# Fitting an antibody Fv to a PadR family transcriptional regulator

This site on a PadR family transcriptional regulator from Nitrospirillum amazonense posed a problem of mixed chemistry. A helix presented glycine, alanine, tyrosine and aspartate beside a loop and strands rich in arginine, so a single antibody surface had to accommodate nonpolar ground and charges of both signs.

Target sequence: MVRDTIGSFEKLVLSAVHRLAGQGYAVSIVDEIEKRTAQAPNPGAVYATLDRLQKKGFISSRLGEPTAERGGRRKRFYAIEAPGIRAMAAAQEIDRKLWDLAEVTI

Starting Fv: VH: QVQLQESGPGLVEPSGTLSLTCAVSGGSIEFGAYWTWVRQTPGTGLEWIGEIDDDGDTDYNPSLKSRVTISVDKSKNQFSLKLSSVIAADTAAYYCARKDPDTRSFDYWGQGTLVTVSS VL: DIQMTQSPSSLSASVGDRVSITCRASQNIWYDLNWYQQKPGKAPKLLINAASSLQSGVPSRVSGSGSGTDFTLTISSLQSEDFATYYCQQGGNSPWTFGQGTKVEIK

Co-folded model of the target and the binder:
Amino acid sequence: MVRDTIGSFEKLVLSAVHRLAGQGYAVSIVDEIEKRTAQAPNPGAVYATLDRLQKKGFISSRLGEPTAERGGRRKRFYAIEAPGIRAMAAAQEIDRKLWDLAEVTI
Amino acid sequence: QVQLQESGPGLVEPSGTLSLTCAVSGGSIEFGAYWTWVRQTPGTGLEWIGEIDDDGDTDYNPSLKSRVTISVDKSKNQFSLKLSSVIAADTAAYYCARKDPDTRSFDYWGQGTLVTVSS
Amino acid sequence: DIQMTQSPSSLSASVGDRVSITCRASQNIWYDLNWYQQKPGKAPKLLINAASSLQSGVPSRVSGSGSGTDFTLTISSLQSEDFATYYCQQGGNSPWTFGQGTKVEIK
């Protein structure tokens, strides 16, 4: 059993980070998941998942410049790393094998 | 303005469970922050114990993980710490704090409470 | 775990002096370095986030610099209220770790 497999929600977050191409931050990642799945994820779960994915080395992050908006809070931008791409590919292969065992109508 | 206040027994017997509550006021426990426990001794300095988000998802210091439970009660606007099987080395000032998820800084702190593990 | 090493452990200085405290991370943490001030009997107070961004209400004589592994907190003209212990803290990866502290004593 592969010890570094990713869960279903980790797959959603990781794929959103990848699609946002290094410009994803927590709110925009939540928005990307909602756009793709028609379901708004819990933002707190997104934050927690981003931290776990970074601890695993699947993504990296950096603080951006303060925004022009009042309050001036810096956003943390996330980018996928090579191990994250490999983890996604491994997860896709497991899913492919599972679906090959049964015919499913979409 | 967010304010945090620790409460709980100041004295715990060896092998017992240290139990603290942090009351949050001037703001709500909701997404966008982590609710955190930190302790301090002259010998070990500041040590992060762990944190919890509004949905109950936790991250614990590996050095304490087997003995630590952090819980959140959004209806009371409180979060809590339990540290089991305490020893003299667990004698410390315990702080609750709020962590900003972007800067990962602790921007609000409680005033702290001393907990002594007596022999 | 990311280890944070501060130096010096303590220093003595006079009002008006320029003082600097350094903090070294055991691995690259980019700009994820925060500074705190703690006075006896009080909780730590956040001064600087993201290596150099001052918190609201922090006087401009306090500044932070550095990136990667080496960071510096500077007080350009020490005042009596700056007598305290200073801590750095990394936000690079959990567990979130602190330096051992630097005690600033006024002569």

All structures and binding outcomes here were computed, and none was tested by experiment. Binder residues carry H: or L: for the heavy or light chain, and target residues have no prefix. Numbering is sequential along each chain. Each trial edited the baseline, the best design up to that point.

## 1. H:R104G + L:S94D

H:Arg104, in CDR-H3, formed a salt bridge with Asp51, hydrogen-bonded to Gln54 and lay against Arg76 despite their like charges. L:Ser94, in CDR-L3, grazed Lys55. Judged against the baseline, the edits greatly diminished predicted binding.

No reliable pose emerged. Removing the arginine side chain was a plausible cause, although neither edit was tested alone.

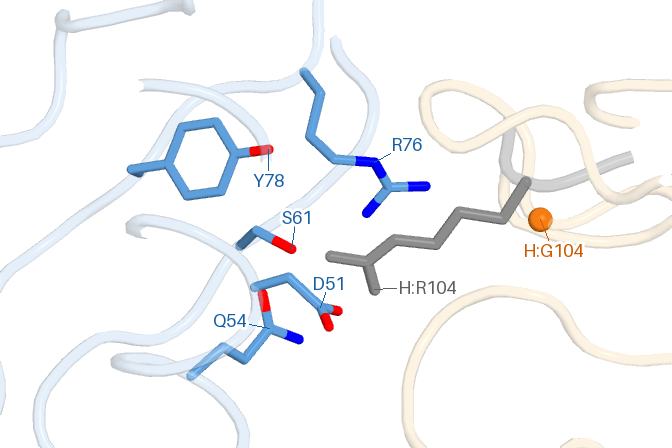
H:R104G, with the old residue gray, the new one orange, and target residues including Asp51, Gln54 and Arg76 blue. The close-ups each come from a single predicted structure, whose polar contacts are dashed; only those that persist from model to model count as bonds in the text.

## 2. H:D102K

H:Asp102, in CDR-H3, rested against Arg76 and hydrogen-bonded to it through its own backbone. Following the edit, the complex was predicted to be far less stable.

The binder could not be placed with confidence. The charge reversal probably brought repulsion from the basic stretch running from Arg73 to Arg76.

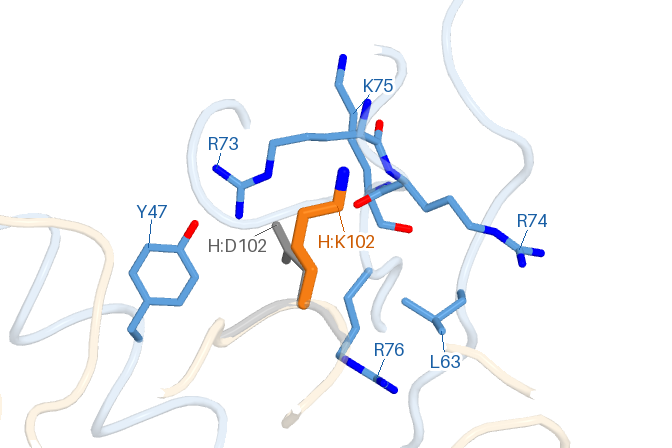
H:D102K, laid onto the baseline pose, with Arg73, Arg74, Lys75 and Arg76.

## 3. H:D100W + H:R104Q

In CDR-H3, H:Asp100 only brushed Arg73, while H:Arg104 engaged Asp51, Gln54 and Arg76. The pair was evaluated for its effect on binding, and the prediction was strongly unfavorable.

The pose was uncertain. Glutamine can hydrogen-bond but cannot form a salt bridge, and tryptophan replaced an acid near an arginine with bulk. Either change could have mattered.

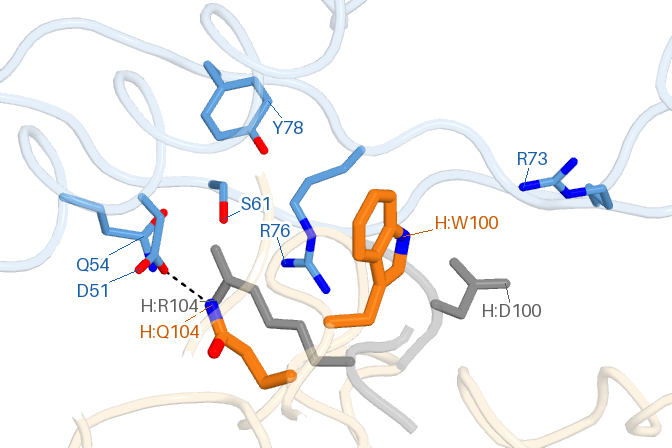
H:D100W + H:R104Q with Asp51, Gln54, Arg73 and Arg76.

## 4. H:D54S + H:R104S

H:Asp54, in CDR-H2, scarcely reached Gly44, whereas H:Arg104 paired with Asp51. Were these edits adopted, the target would be expected to be held far more weakly.

No dependable contacts could be assigned. Serine lacks arginine's reach and charge, making H:R104S the likelier culprit.

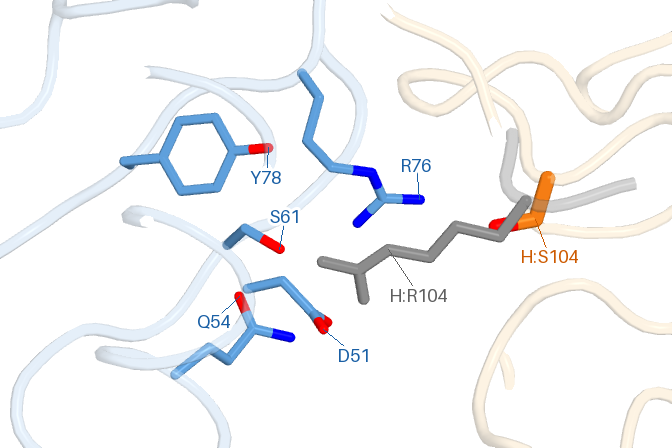
H:R104S with Asp51, Gln54 and Arg76.

## 5. H:G32N + H:Y34R

In CDR-H1, H:Gly32 skimmed Tyr47, and H:Tyr34 hydrogen-bonded to Asp51 and the backbone of Tyr47 and Ala48. With these edits, the modelled binder appeared to bind more tightly, and it became the baseline.

H:Arg34 formed a salt bridge with Asp51, H:Asn32 found no consistent partner, and H:Asp102 gained packing against Tyr47. The new charge pair may have helped, but the edits were not separated.

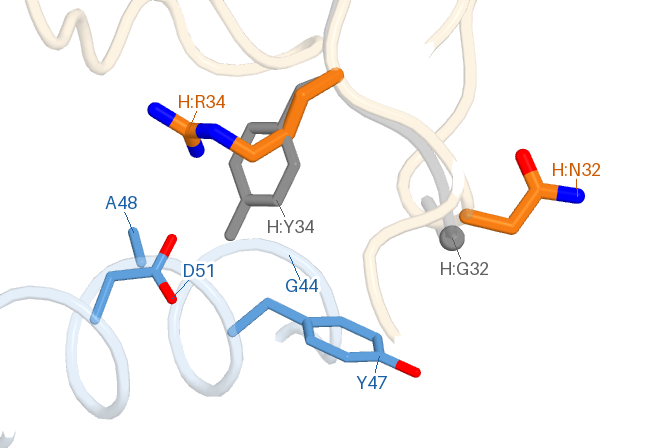
H:G32N + H:Y34R with Tyr47, Ala48 and Asp51.

## 6. L:D32E

L:Asp32, in CDR-L1, formed a salt bridge with Arg76. Relative to the baseline, glutamate conferred much poorer predicted binding.

No trustworthy pose remained. Because charge was conserved, the result suggested a geometry too exacting for an extra methylene group.

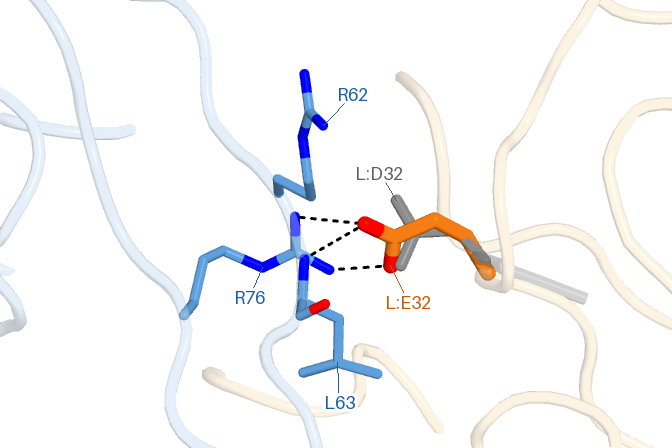
L:D32E with Arg62, Leu63 and Arg76.

## 7. L:G91N

L:Gly91, in CDR-L3, lay just within reach of Arg76. After the edit, the computed complex was less stable.

Asparagine made equally little contact, while H:Phe31 lost its packing against Pro43. The added side chain may have shifted the fit, but local contacts did not explain the loss.

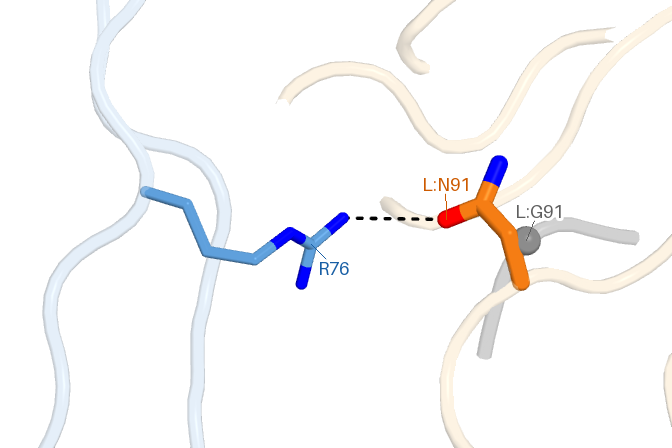
L:G91N with Arg76.

## 8. H:D53F + H:D57T

In CDR-H2, H:Asp53 grazed Gly44 and Ala48, while H:Asp57 lay against Ala48 and formed a salt bridge with Arg52. The predicted effect on binding was favorable, and both edits entered the baseline.

H:Phe53 packed against Gly44 and Tyr47. H:Thr57 also met Gly44 and hydrogen-bonded to the Ala45 backbone. Small residues leave a helix's main chain accessible, and covering this patch apparently outweighed the lost salt bridge.

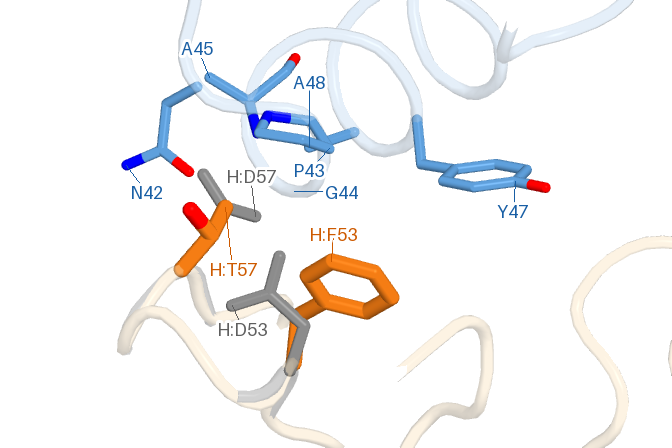
H:D53F + H:D57T, with the old binder laid onto the new pose, beside Gly44, Ala45, Tyr47 and Ala48.

## 9. L:G92K + L:N93L

In CDR-L3, L:Gly92 now only brushed Gln54, while L:Asn93 rested on Lys55 and hydrogen-bonded to its backbone. If the edits were adopted, the target would be held about as tightly, according to the prediction. The baseline stayed.

L:Lys92 scarcely met Gln54 and Ser61, and L:Leu93 packed against Gln54. That packing may have offset the lost hydrogen bond.

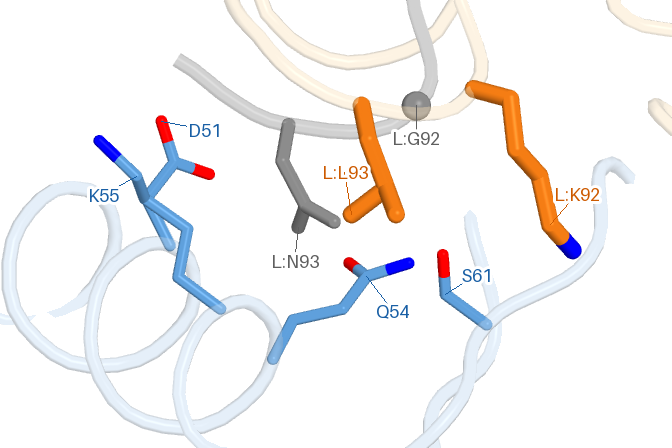
L:G92K + L:N93L with Gln54, Lys55 and Ser61.

## 10. H:T57L + H:D102Y

H:Thr57 contacted Gly44 and the Ala45 backbone. H:Asp102 lay against Lys75 and Arg76, with hydrogen bonds to Arg76 involving each residue's backbone. With these edits, the modelled binder appeared to bind far less tightly.

No convincing pose resulted. Losing either threonine's hydroxyl or aspartate's carboxylate could have broken bonds to the target's main chain.

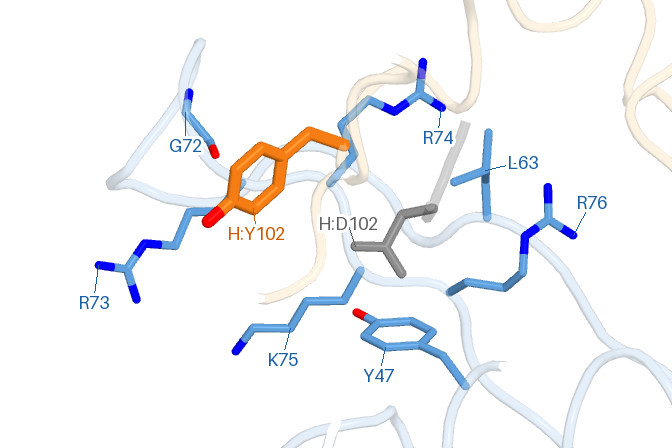
H:D102Y, laid onto the baseline pose, with Arg73, Lys75 and Arg76.

## 11. H:D102Y + L:A50L

H:Asp102 engaged Lys75 and Arg76, while L:Ala50, in CDR-L2, lightly touched Leu63 and Arg74. Compared with the baseline, the pair sharply reduced computed binding.

The pose was again unresolved. Suspicion fell on the tyrosine shared with trial 10, although leucine might also have crowded the interface.

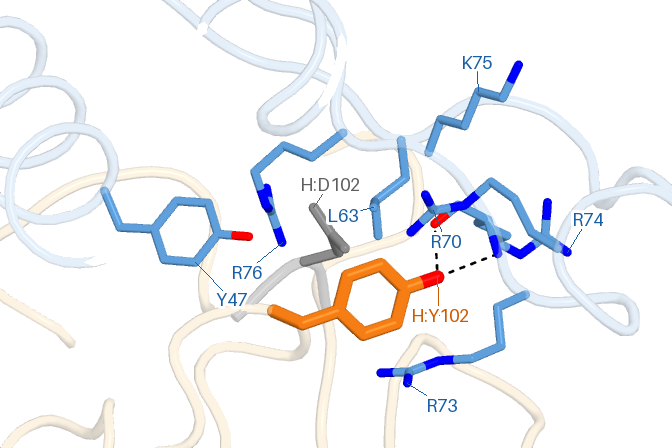
H:D102Y with Leu63, Arg74, Lys75 and Arg76.

## 12. H:F53L + H:D55E

H:Phe53 covered Gly44 and Tyr47. Its CDR-H2 neighbor H:Asp55 rested against Asn42 and hydrogen-bonded to the Gly44 backbone. Following the edits, the complex was predicted to be about equally stable, and they were not kept.

H:Leu53 packed against Ala48 and H:Glu55 against Gly44, while L:Ser94 gained a hydrogen bond to Lys55. The new contacts seemed to compensate for the old.

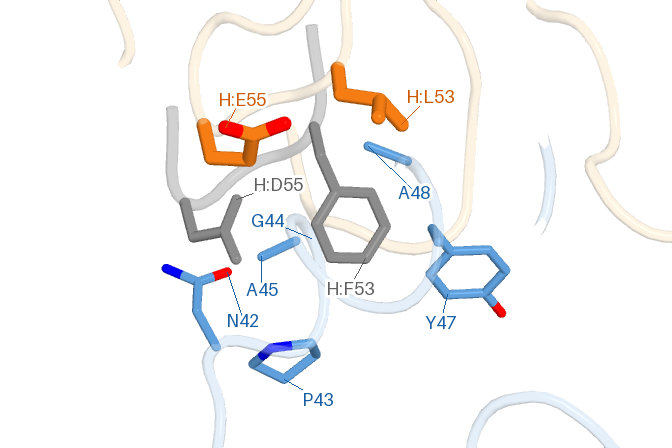
H:F53L + H:D55E with Asn42, Gly44, Tyr47 and Ala48.

## 13. H:F53L + H:R104Y

H:Phe53 lay on Gly44 and Tyr47, and H:Arg104 still engaged Asp51, Gln54 and Arg76. Evaluated for binding, the pair drew a strongly unfavorable prediction.

H:Leu53 again met Ala48. H:Tyr104 preserved the Gln54 hydrogen bond and Arg76 packing, but not the salt bridge. H:Asp102 lost its packing against Arg76 and its bond to that residue's backbone, and L:Trp30 left Arg62. New H:Asn32 packing against Tyr47 and an H:Asp59 salt bridge with Lys55 evidently did not compensate. Since leucine was tolerated in trial 12, losing the arginine was the likelier cause.

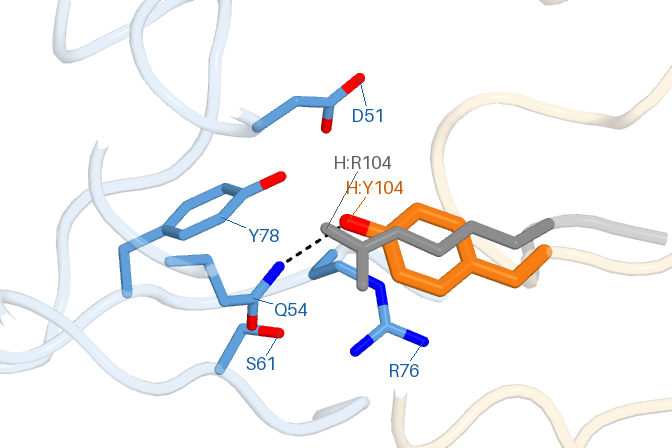
H:R104Y with Asp51, Gln54 and Arg76.

## 14. L:A50W + L:S94E

L:Ala50 skimmed Leu63 and Arg74, and the backbone of L:Ser94 hydrogen-bonded to Lys55. Adopting these edits was predicted to leave the target held far more weakly.

No pose was reliable. Tryptophan may have been too bulky, as leucine may have been in trial 11, but the glutamate could not be ruled out.

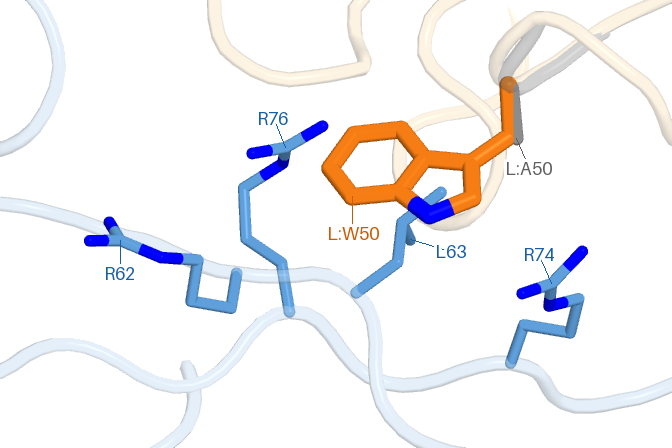
L:A50W, laid onto the baseline pose, with Leu63, Arg74 and Arg76.

## 15. H:R34Y

By this stage H:Arg34 only grazed Tyr47, Ala48 and Asp51. With tyrosine restored, the modelled binder appeared to bind more tightly, and it became the baseline.

H:Tyr34 packed against Tyr47, while H:Asn32 gained hydrogen bonds to Tyr47 and, through its own backbone, to Arg73. Context probably reconciled this with trial 5: arginine had arrived together with H:Asn32, and its salt bridge had lapsed in the design carrying the CDR-H2 edits.

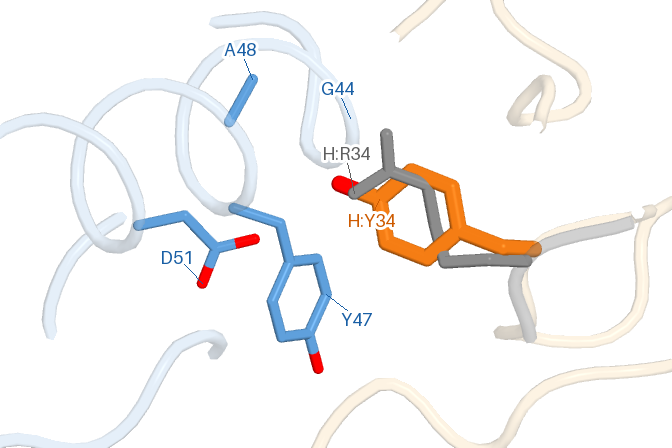
H:R34Y with Tyr47, Ala48 and Asp51.

## 16. H:P101L

H:Pro101, in CDR-H3, rested against Tyr47. Judged against the baseline, leucine diminished predicted binding and was not kept.

Leucine retained Tyr47 and reached Ala26, and hydrogen bonds appeared from H:Arg104 to Tyr78 and from L:Asn93 to the Asp51 backbone. However, H:Phe31 left Arg73, H:Asn32 lost its bonds to Tyr47 and Arg73, and H:Asp59 approached the like-charged Asp51. Proline's compact, rigid ring may have preserved the fit of CDR-H1.

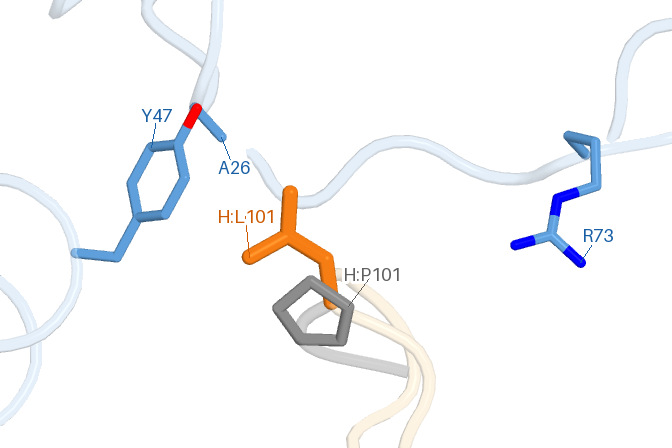
H:P101L with Ala26, Tyr47 and Arg73.

## What the target wants from a binder

The best design came from trial 15. It differed from the start by H:G32N + H:D53F + H:D57T and had a confidently modelled interface with far better predicted binding.

Final Fv: VH: QVQLQESGPGLVEPSGTLSLTCAVSGGSIEFNAYWTWVRQTPGTGLEWIGEIFDDGTTDYNPSLKSRVTISVDKSKNQFSLKLSSVIAADTAAYYCARKDPDTRSFDYWGQGTLVTVSS VL: DIQMTQSPSSLSASVGDRVSITCRASQNIWYDLNWYQQKPGKAPKLLINAASSLQSGVPSRVSGSGSGTDFTLTISSLQSEDFATYYCQQGGNSPWTFGQGTKVEIK

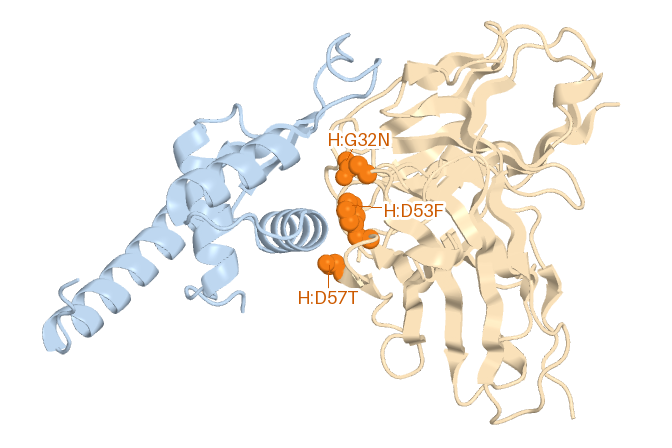
The final complex, with the target pale blue, the binder pale orange and side chains that differ from the start as orange spheres.

At the charged part of the site, the predictions favored arginine at H:104 to pair with Asp51, and short aspartates at H:102 and L:32 against Arg76. Single edits supported both aspartates, whereas the arginine was only ever replaced alongside another edit.

Along the helix, they favored surrounding Tyr47 with H:Tyr34, H:Phe53 and H:Pro101, plus a hydrogen bond from H:Asn32. Small polar side chains at H:55 and H:57 suited the accessible backbone of Gly44 and Ala45. Some latitude existed, since paired replacements at H:53 and H:55, and at L:92 and L:93, changed little.

The predictions argued against positive charge at H:102, a longer acid at L:32, asparagine at L:91 and leucine at H:101. Less directly, they discouraged an uncharged residue at H:104, an aromatic ring at H:102 and bulk at L:50.